Designing an antibody against a DUF3263 domain

A helical glutamate, next to an arginine, lies in the surface that this antibody Fv addresses on the DUF3263 domain-containing protein of Bowdeniella nasicola. All structures and outcomes below come from computer models, and none has been checked at the bench.

Target: MGELSEVEQAMLRFESQYWRLAGAKERAIRETFDVTSTEYYLHLARLIDRPEAMAAHPMTVKKLLNERDSRARSRARRQRVDVNR

Starting antibody: VH: EVKLQQSGAELARPGTSVKLSCKASGYDLDGHSTQWIKQRPGQGLEWIGAVHPAFELSRFSQKFKGKATLTADKSSSTAYMQLSSLSSEDSAVYFCARYGDDDDESNYFAYHYWGQGTSVTVSA VL: DIVMTQSQKFMSTSIGDRVSITCKASQNIGKYLAWYQQKPGQSPKLLIYSASTRHTGVPDRFIGSESGTDFTLTISNMQSEDLADYFCQQALTGPVAFGAGTKLELK

Modelled complex:
């Protein structure tokens, strides 16, 4: 599609950091990107699926995709349990 | 103690540039964005933009794109704003500001810390 | 963009009065609203954040309140040092906009 924007590059650099506390990350998102965390994560979800993001920031994108896959597996297990009840 | 110390008044000719500084003390500049606000005499406050040094990201209101450039120097703990192609419309007081450390608050985007302001006067 | 409207540019008041300064948001901003006080030749000073929470050191006579998109800064028992400009600021999405300000003057 095209090159990553300056904001998109910054998002991937931001995600490459270790965020110990969720509250601190949420504040940093608002301060860094001037958007709500809801908006930020919507944009991030689209960004990590783009081939340009994987090409530019492979370790960070792999980390984020693994975290998404782990959440999806956890939801699938809970739904399977709920259905069997 | 968090403090923002701004550079002194500027007198400039139209078409030139000026570079304003905002020296931070009492916190790590690299951990926060520095916000810049314009106020013309007897007028309200206008957001210019912000720079976050750790993420190499500057953001601007549409009005100030191409007018302002925001940078920061970690080693001197100083943020900078350069105003280019100056005109009489750029005559104003310019403030730097920072958000509060608000871990438990629902209102994060309030400016808890302000510099004292730098007056820029553009005259022929 | 979110527009913040302070419809009164000037308000006349007397020492000891209760005065209310209003600010209206163009859309729902929840509690993401701040109030600032500014005296001539000075930088703005934060008074209220989260619509109603007083900043450290702000006297109890400064009261922030909200109803929908209408926000009010009330000064009970107005003092001479309270003669200043007052600005609201939406704090929901980045530093987007300030109100135009309301100047308190003596009658």
């Amino acid at each position: 599609m095209g090159e990553l924007s300056e904001v998109e590059q910054a998002m991937l650099r931001f995600e490459s950091q270790y965020w110990r506390l969720a509250g601190a990350k949420e504040r940093a998102i608002r301060e860094t990107f001037d958007v709500t965390s809801t908006e930020y994560y919507l944009h991030l979800a689209r960004l990590i699926d783009r081939p340009e993001a994987m090409a530019a920031h492979p370790m960070t994108v792999k980390k984020l995709l693994n975290e998404r896959d782990s959440r999806a597996r956890s939801r699938a297990r809970r739904q399977r349990v709920d259905v069997n009840r | 103690e968090v403090k923002l110390q701004q550079s002194g008044a500027e007198l400039a000719r139209p078409g030139t540039s000026v570079k304003l500084s905002c020296k931070a003390s009492g916190y790590d500049l690299d951990g926060h964005s520095t916000q810049w606000i314009k106020q013309r005499p007897g007028q309200g406050l206008e957001w210019i933009g912000a720079v976050h040094p750790a993420f190499e990201l500057s953001r601007f209101s549409q009005k100030f794109k191409g007018k302002a450039t925001l940078t920061a120097d970690k080693s001197s703990s100083t943020a900078y704003m350069q105003l280019s192609s100056l005109s009489s419309e750029d005559s104003a007081v310019y403030f730097c500001a920072r958000y509060g450390d608000d871990d438990d608050e629902s209102n994060y985007f309030a400016y808890h810390y302000w510099g004292q302001g730098t007056s820029v006067t553009v005259s022929a | 963009d979110i527009v913040m409207t302070q419809s009164q540019k000037f308000m006349s008041t007397s020492i000891g009065d209760r005065v209310s300064i209003t600010c209206k948001a163009s859309q729902n901003i929840g509690k993401y609203l701040a109030w600032y006080q500014q005296k001539p030749g000075q930088s703005p000073k934060l008074l209220i954040y989260s619509a109603s929470t007083r900043h450290t050191g702000v006297p109890d006579r400064f009261i922030g309140s909200e109803s929908g998109t209408d926000f009010t800064l009330t000064i009970s028992n107005m003092q001479s040092e309270d003669l200043a400009d007052y600005f609201c600021q939406q704090a929901l999405t980045g530093p987007v906009a300030f109100g135009a300000g309301t100047k308190l003057e003596l009658k």

Antibody residues carry H: (heavy) or L: (light) and are numbered sequentially along each chain; unprefixed residues are the target's. Initially, CDR-H1 meets that glutamate, E31, CDR-H2 covers a largely nonpolar patch around F14 and T32, and CDR-H3 faces R27 and R30. Each mutant is compared with the parent, the best design so far.

1. The first mutant combines H:L57H, H:D103E and L:L92W. H:L57 packs against V7, A10, T32 and F33, H:D103 forms a salt bridge with R27, and L:L92 grazes T36. The calculation disfavors the set. No reliable pose emerges; polar histidine may suit the nonpolar patch poorly, but its effect is not isolated.

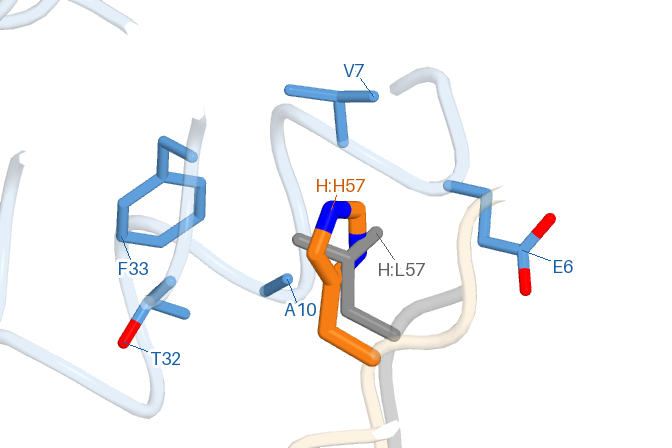
H:L57H near V7, A10, T32 and F33, with the old side chain gray, the new one orange and target residues blue. These views use one predicted model apiece and draw its polar contacts as dashes; a bond that most other predictions lack is treated as absent in the text.

2. H:S33R replaces a CDR-H1 serine that rests on E31 and hydrogen-bonds to it through the backbone. Binding is predicted to weaken, and the pose becomes uncertain. Although arginine complements glutamate in charge, it is probably too large for this close approach.

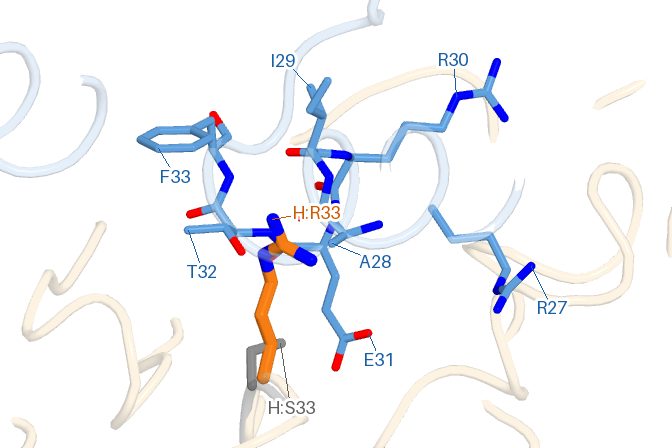
H:S33R overlaid on the parent's pose, near R30, E31 and T32.

3. H:R59H, H:F109E and L:Y32D come together. H:R59 pairs with D34 and hydrogen-bonds to the F33 backbone, H:F109 lies against R30, and L:Y32 brushes R30. This mutant is disfavored and cannot be placed reliably. Acids near an arginine look attractive, but may not repay the loss of aromatic packing.

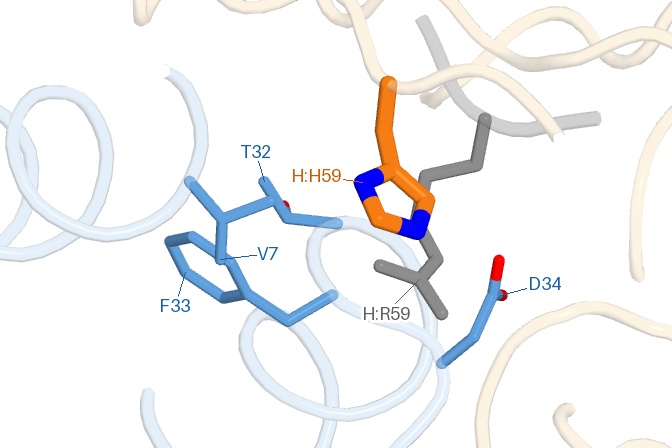
H:R59H with T32, F33 and D34.

4. L:P95A alters a CDR-L3 proline with no lasting target contact. The model predicts weaker binding and leaves the pose unresolved. Contacts do not explain this; proline may help hold the loop's shape.

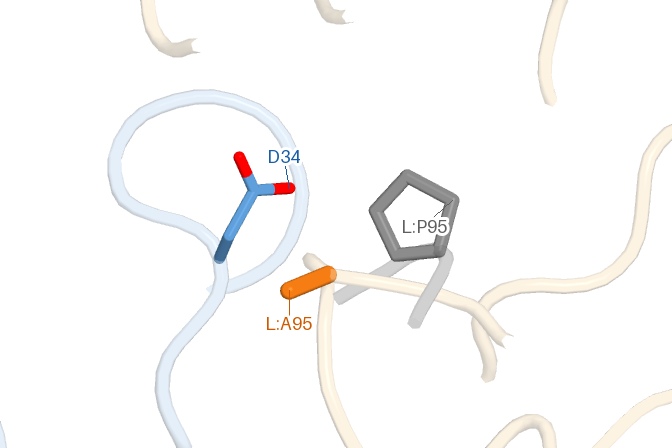
L:P95A superimposed on the parent's pose, near D34.

5. H:R59N removes the arginine that engages F33 and D34, while L:Y32F and L:L92K change residues skimming R30 and T36. Predicted binding is about the same, so the parent stays. In a shifted pose, H:N59 hydrogen-bonds to the E31 backbone and H:F109 gains R27, while H:H32 loses its bond to E31, among other losses. Gains and losses apparently balance.

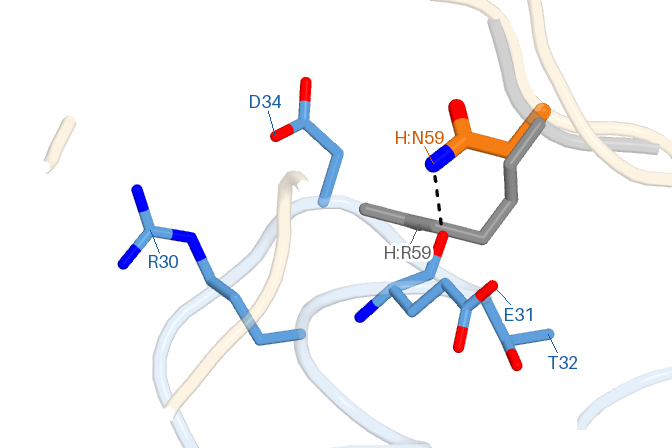
H:R59N near E31, T32 and D34, with the old binder laid onto the new pose.

6. H:D103L removes the CDR-H3 salt bridge to R27. The calculation is essentially indifferent, and the mutation is not kept. Leucine packs on R27 instead, and H:F55 loses its backbone bond to R13. Nonpolar contact with the arginine seems to serve about as well as charge pairing here.

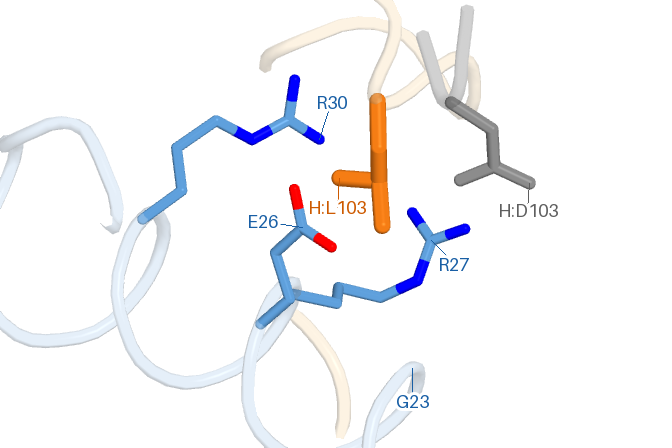
H:D103L beside R27 and R30, with the old binder laid onto the new pose.

7. H:D102N and L:Y32R replace residues that only graze R27 and R30, respectively. Predicted binding scarcely changes, and the parent is retained. H:N102 makes a backbone hydrogen bond to R27, but L:R32 finds no steady partner. Packing of H:F55 on W19 and H:Y99 on E31 disappears, perhaps cancelling the gain.

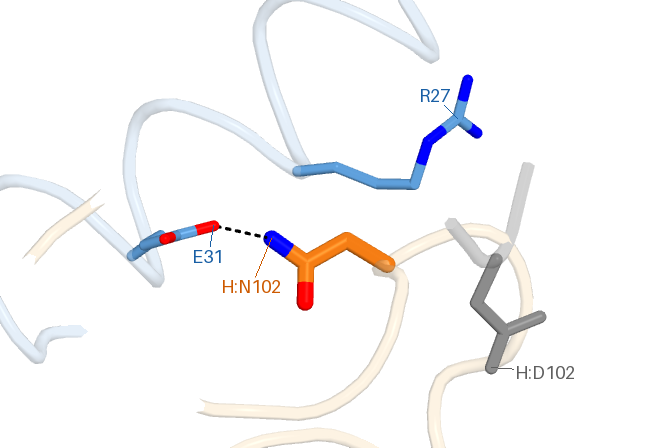
H:D102N with R27 and E31.

8. H:H32N changes a histidine that packs on and hydrogen-bonds to E31, and H:F109G removes the ring against R30. The pair is predicted to weaken binding. No dependable pose is found, plausibly because both mutations strip surface from the same helical turn.

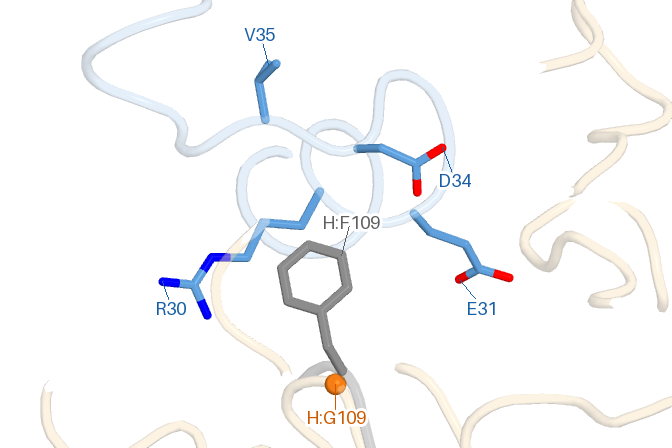
H:F109G overlaid on the parent's pose, near R30 and E31.

9. H:L57I reshapes the leucine on V7, A10, T32 and F33, while H:D102Y and L:G94S replace residues in marginal contact with R27 and D34. The calculation strongly favors this mutant, which becomes the parent. The pose shifts. H:Y102 packs on A24 and A28, hydrogen-bonds to E31 and makes a backbone bond to R27; H:I57 keeps V7 and A10, and L:S94 still only brushes D34. E31 loses its bonds to H:H32 and the H:S33 backbone, but gains H:Q35, H:R59 and H:F109 as partners. Tyrosine's ring suits the small alanines and its hydroxyl suits glutamate, making it a plausible contributor, though no mutation is isolated.

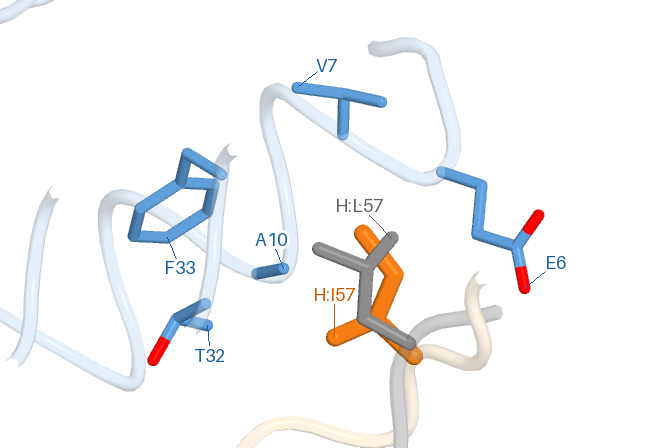
H:L57I with V7, A10, T32 and F33.

10. H:E56Y replaces a glutamate that now packs and pairs with R13, and H:D103L an aspartate that now skims R20, L21 and A24. Binding is predicted to weaken sharply. The antibody adopts a different pose, with H:Y56 making no steady contact and H:L103 on R13, F14 and T32. Since H:D103L was tolerated earlier, albeit in another parent, the lost R13 salt bridge is the likelier cause.

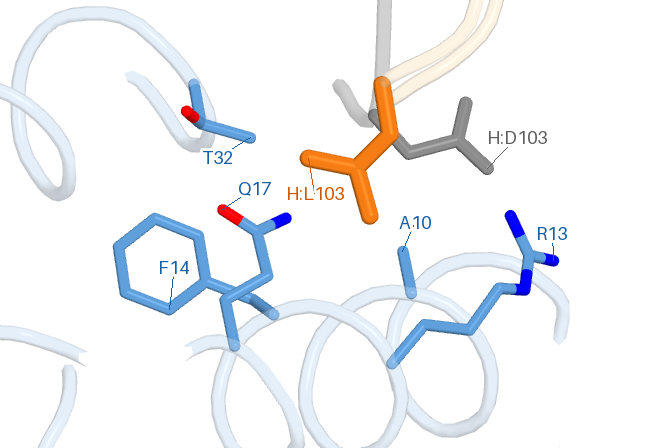
H:D103L near R13, F14 and T32, with the old binder laid onto the new pose.

11. H:S33G, H:E56A and H:F109G trim away, in order, a hydrogen bond to E31, the R13 salt bridge and packing on R30 and E31. This combination is heavily disfavored and has no trustworthy pose. Each heavy-chain loop gives up a contact, so the cost cannot be apportioned.

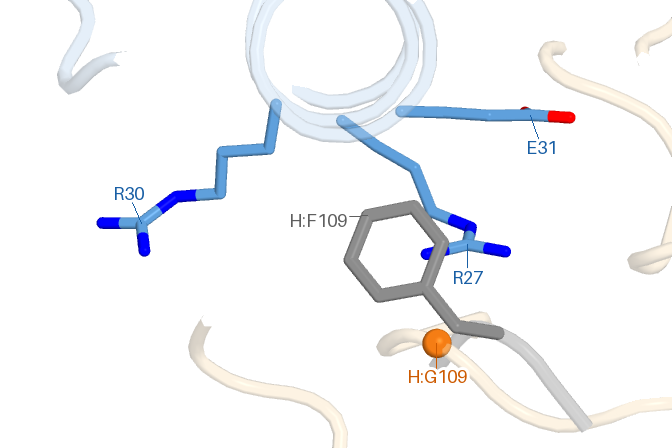
H:F109G with R27, R30 and E31.

12. H:E105Y enlarges a residue at the edge of R27, and H:F109W enlarges the ring on R30 and E31. The model predicts much weaker binding, without settling on a pose. The added bulk may crowd the helix or distort CDR-H3.

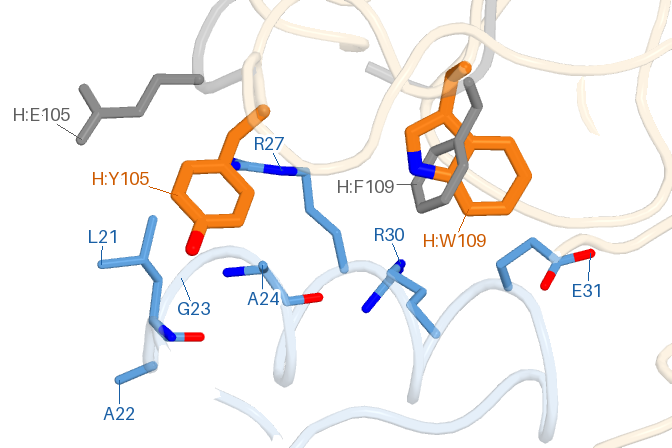
H:F109W and H:E105Y superimposed on the parent's pose, near R27, R30 and E31.

13. H:E56D shortens the partner of R13 by one methylene while keeping its charge. The calculation strongly disfavors it, and the placement becomes unreliable. Charge alone seems insufficient: glutamate's length is probably needed to reach R13 and lie along it.

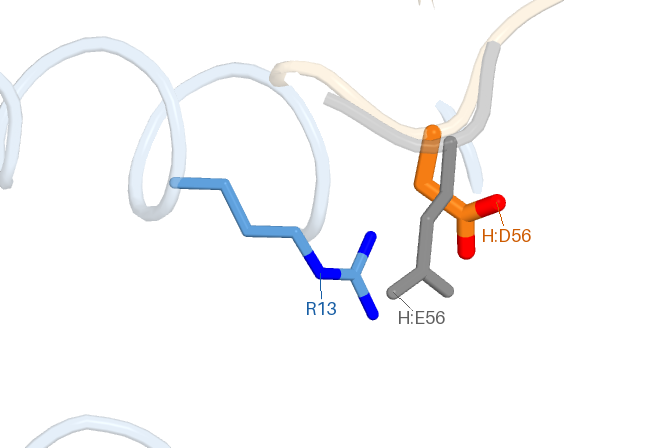
H:E56D overlaid on the parent's pose, beside R13.

14. H:A54N changes an alanine that brushes R13 and Q17, and H:G100P a CDR-H3 glycine with no steady contact. Together they are predicted to strengthen binding, and both are carried forward. Their own contacts hardly change, but H:Y102 gains W19 while H:Y108 leaves R27. Proline might stiffen the loop in a useful shape, though the contacts give no clear explanation.

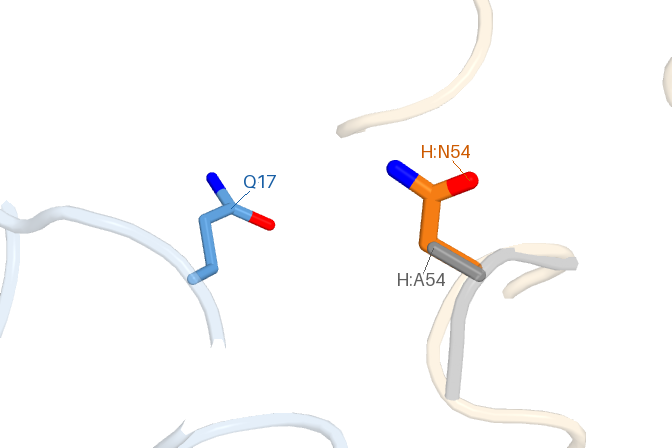
H:A54N beside Q17.

15. H:F55L replaces a ring that packs on R13, F14, Q17, W19 and T32, at a position whose backbone bonds to R13. The mutation is favored and enters the parent. Leucine retains that bond and the packing on R13, F14 and T32, while new hydrogen bonds join H:N54 to Q17 and L:Y32 to R30. The smaller side chain may let its neighbors settle closer.

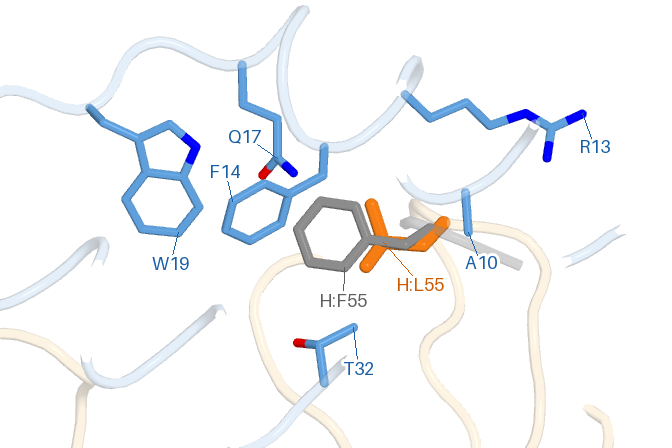
H:F55L among R13, F14, Q17, W19 and T32.

16. H:L55F restores the ring in place of the leucine on R13, F14 and T32, and L:T93G removes a threonine that hydrogen-bonds to D34. Predicted binding weakens. H:F55 packs on F14, Q17 and T32 without bonding to R13, and L:G93 merely grazes R27. Despite some new packing elsewhere, the H:N54 bond to Q17 and the H:S33 bond to E31 vanish. This agrees with a preference for leucine, although losing the threonine may also matter.

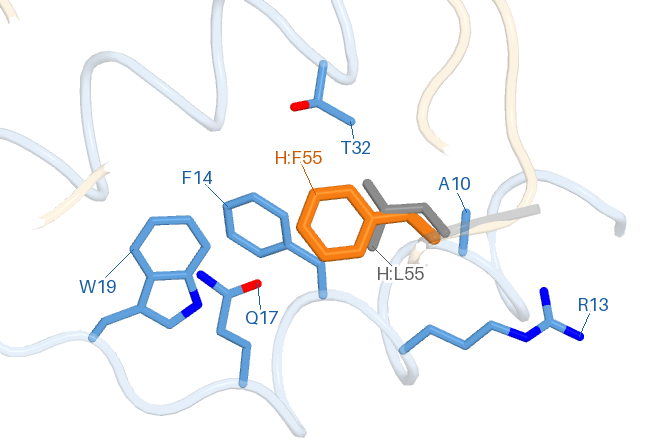
H:L55F among R13, F14, Q17, W19 and T32.

17. H:N54Q lengthens the partner of Q17, H:Y102V removes the tyrosine spanning W19, A24, R27, A28 and E31, and H:D103I changes a residue skimming L21, A24 and R27. The calculation disfavors this mutant by a wide margin and offers no credible pose. Valine lacks tyrosine's reach and hydroxyl, a likely cost, but the other mutations may contribute.

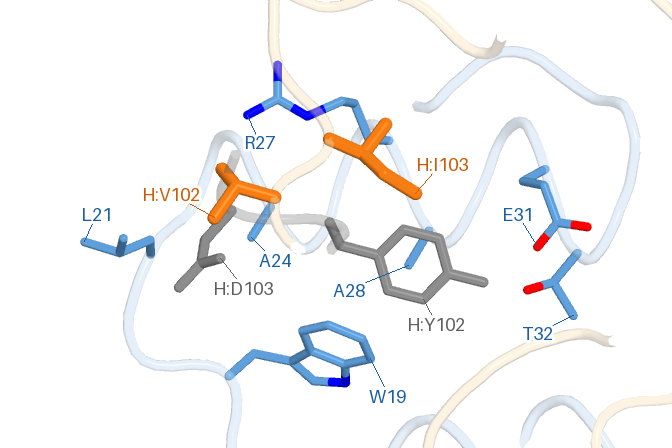
H:Y102V and H:D103I overlaid on the parent's pose, near W19, A24, R27 and E31.

The best design is mutant 15, carrying H:A54N, H:F55L, H:L57I, H:G100P, H:D102Y and L:G94S. It is predicted to bind far more strongly than the starting antibody, with a confidently modelled interface.

Final antibody: VH: EVKLQQSGAELARPGTSVKLSCKASGYDLDGHSTQWIKQRPGQGLEWIGAVHPNLEISRFSQKFKGKATLTADKSSSTAYMQLSSLSSEDSAVYFCARYPDYDDESNYFAYHYWGQGTSVTVSA VL: DIVMTQSQKFMSTSIGDRVSITCKASQNIGKYLAWYQQKPGQSPKLLIYSASTRHTGVPDRFIGSESGTDFTLTISNMQSEDLADYFCQQALTSPVAFGAGTKLELK

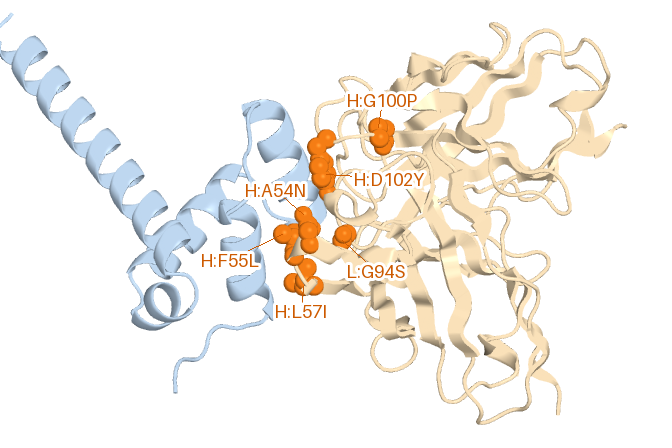
The final complex, with the target pale blue, the binder pale orange and side chains differing from the start as orange spheres.

For this target, the predictions favor surrounding E31 with neutral hydrogen-bond donors (H:S33, H:Q35 and H:Y102) and aromatic packing (H:Y99 and H:F109). H:Y102 also covers W19, A24 and A28, while H:F109 lies across R27 and R30. In CDR-H2, they favor a full-length glutamate at H:56 for R13 and medium aliphatic side chains at H:55 and H:57 for the surface around F14, V7 and A10. Polar contacts complete the site: H:N54 with Q17, H:R59 with the E31 and T32 backbone, L:Y32 with R30, and L:T93 and the L:S94 backbone with D34.

The clearest things to avoid, each modelled alone, are arginine at H:33, aspartate at H:56, phenylalanine in place of H:L55 and alanine in place of L:P95. Replacing H:F109 is also suspect, although it was only tried alongside other mutations. Throughout, the predictions favor side chains of the right size and reach over charge matching alone.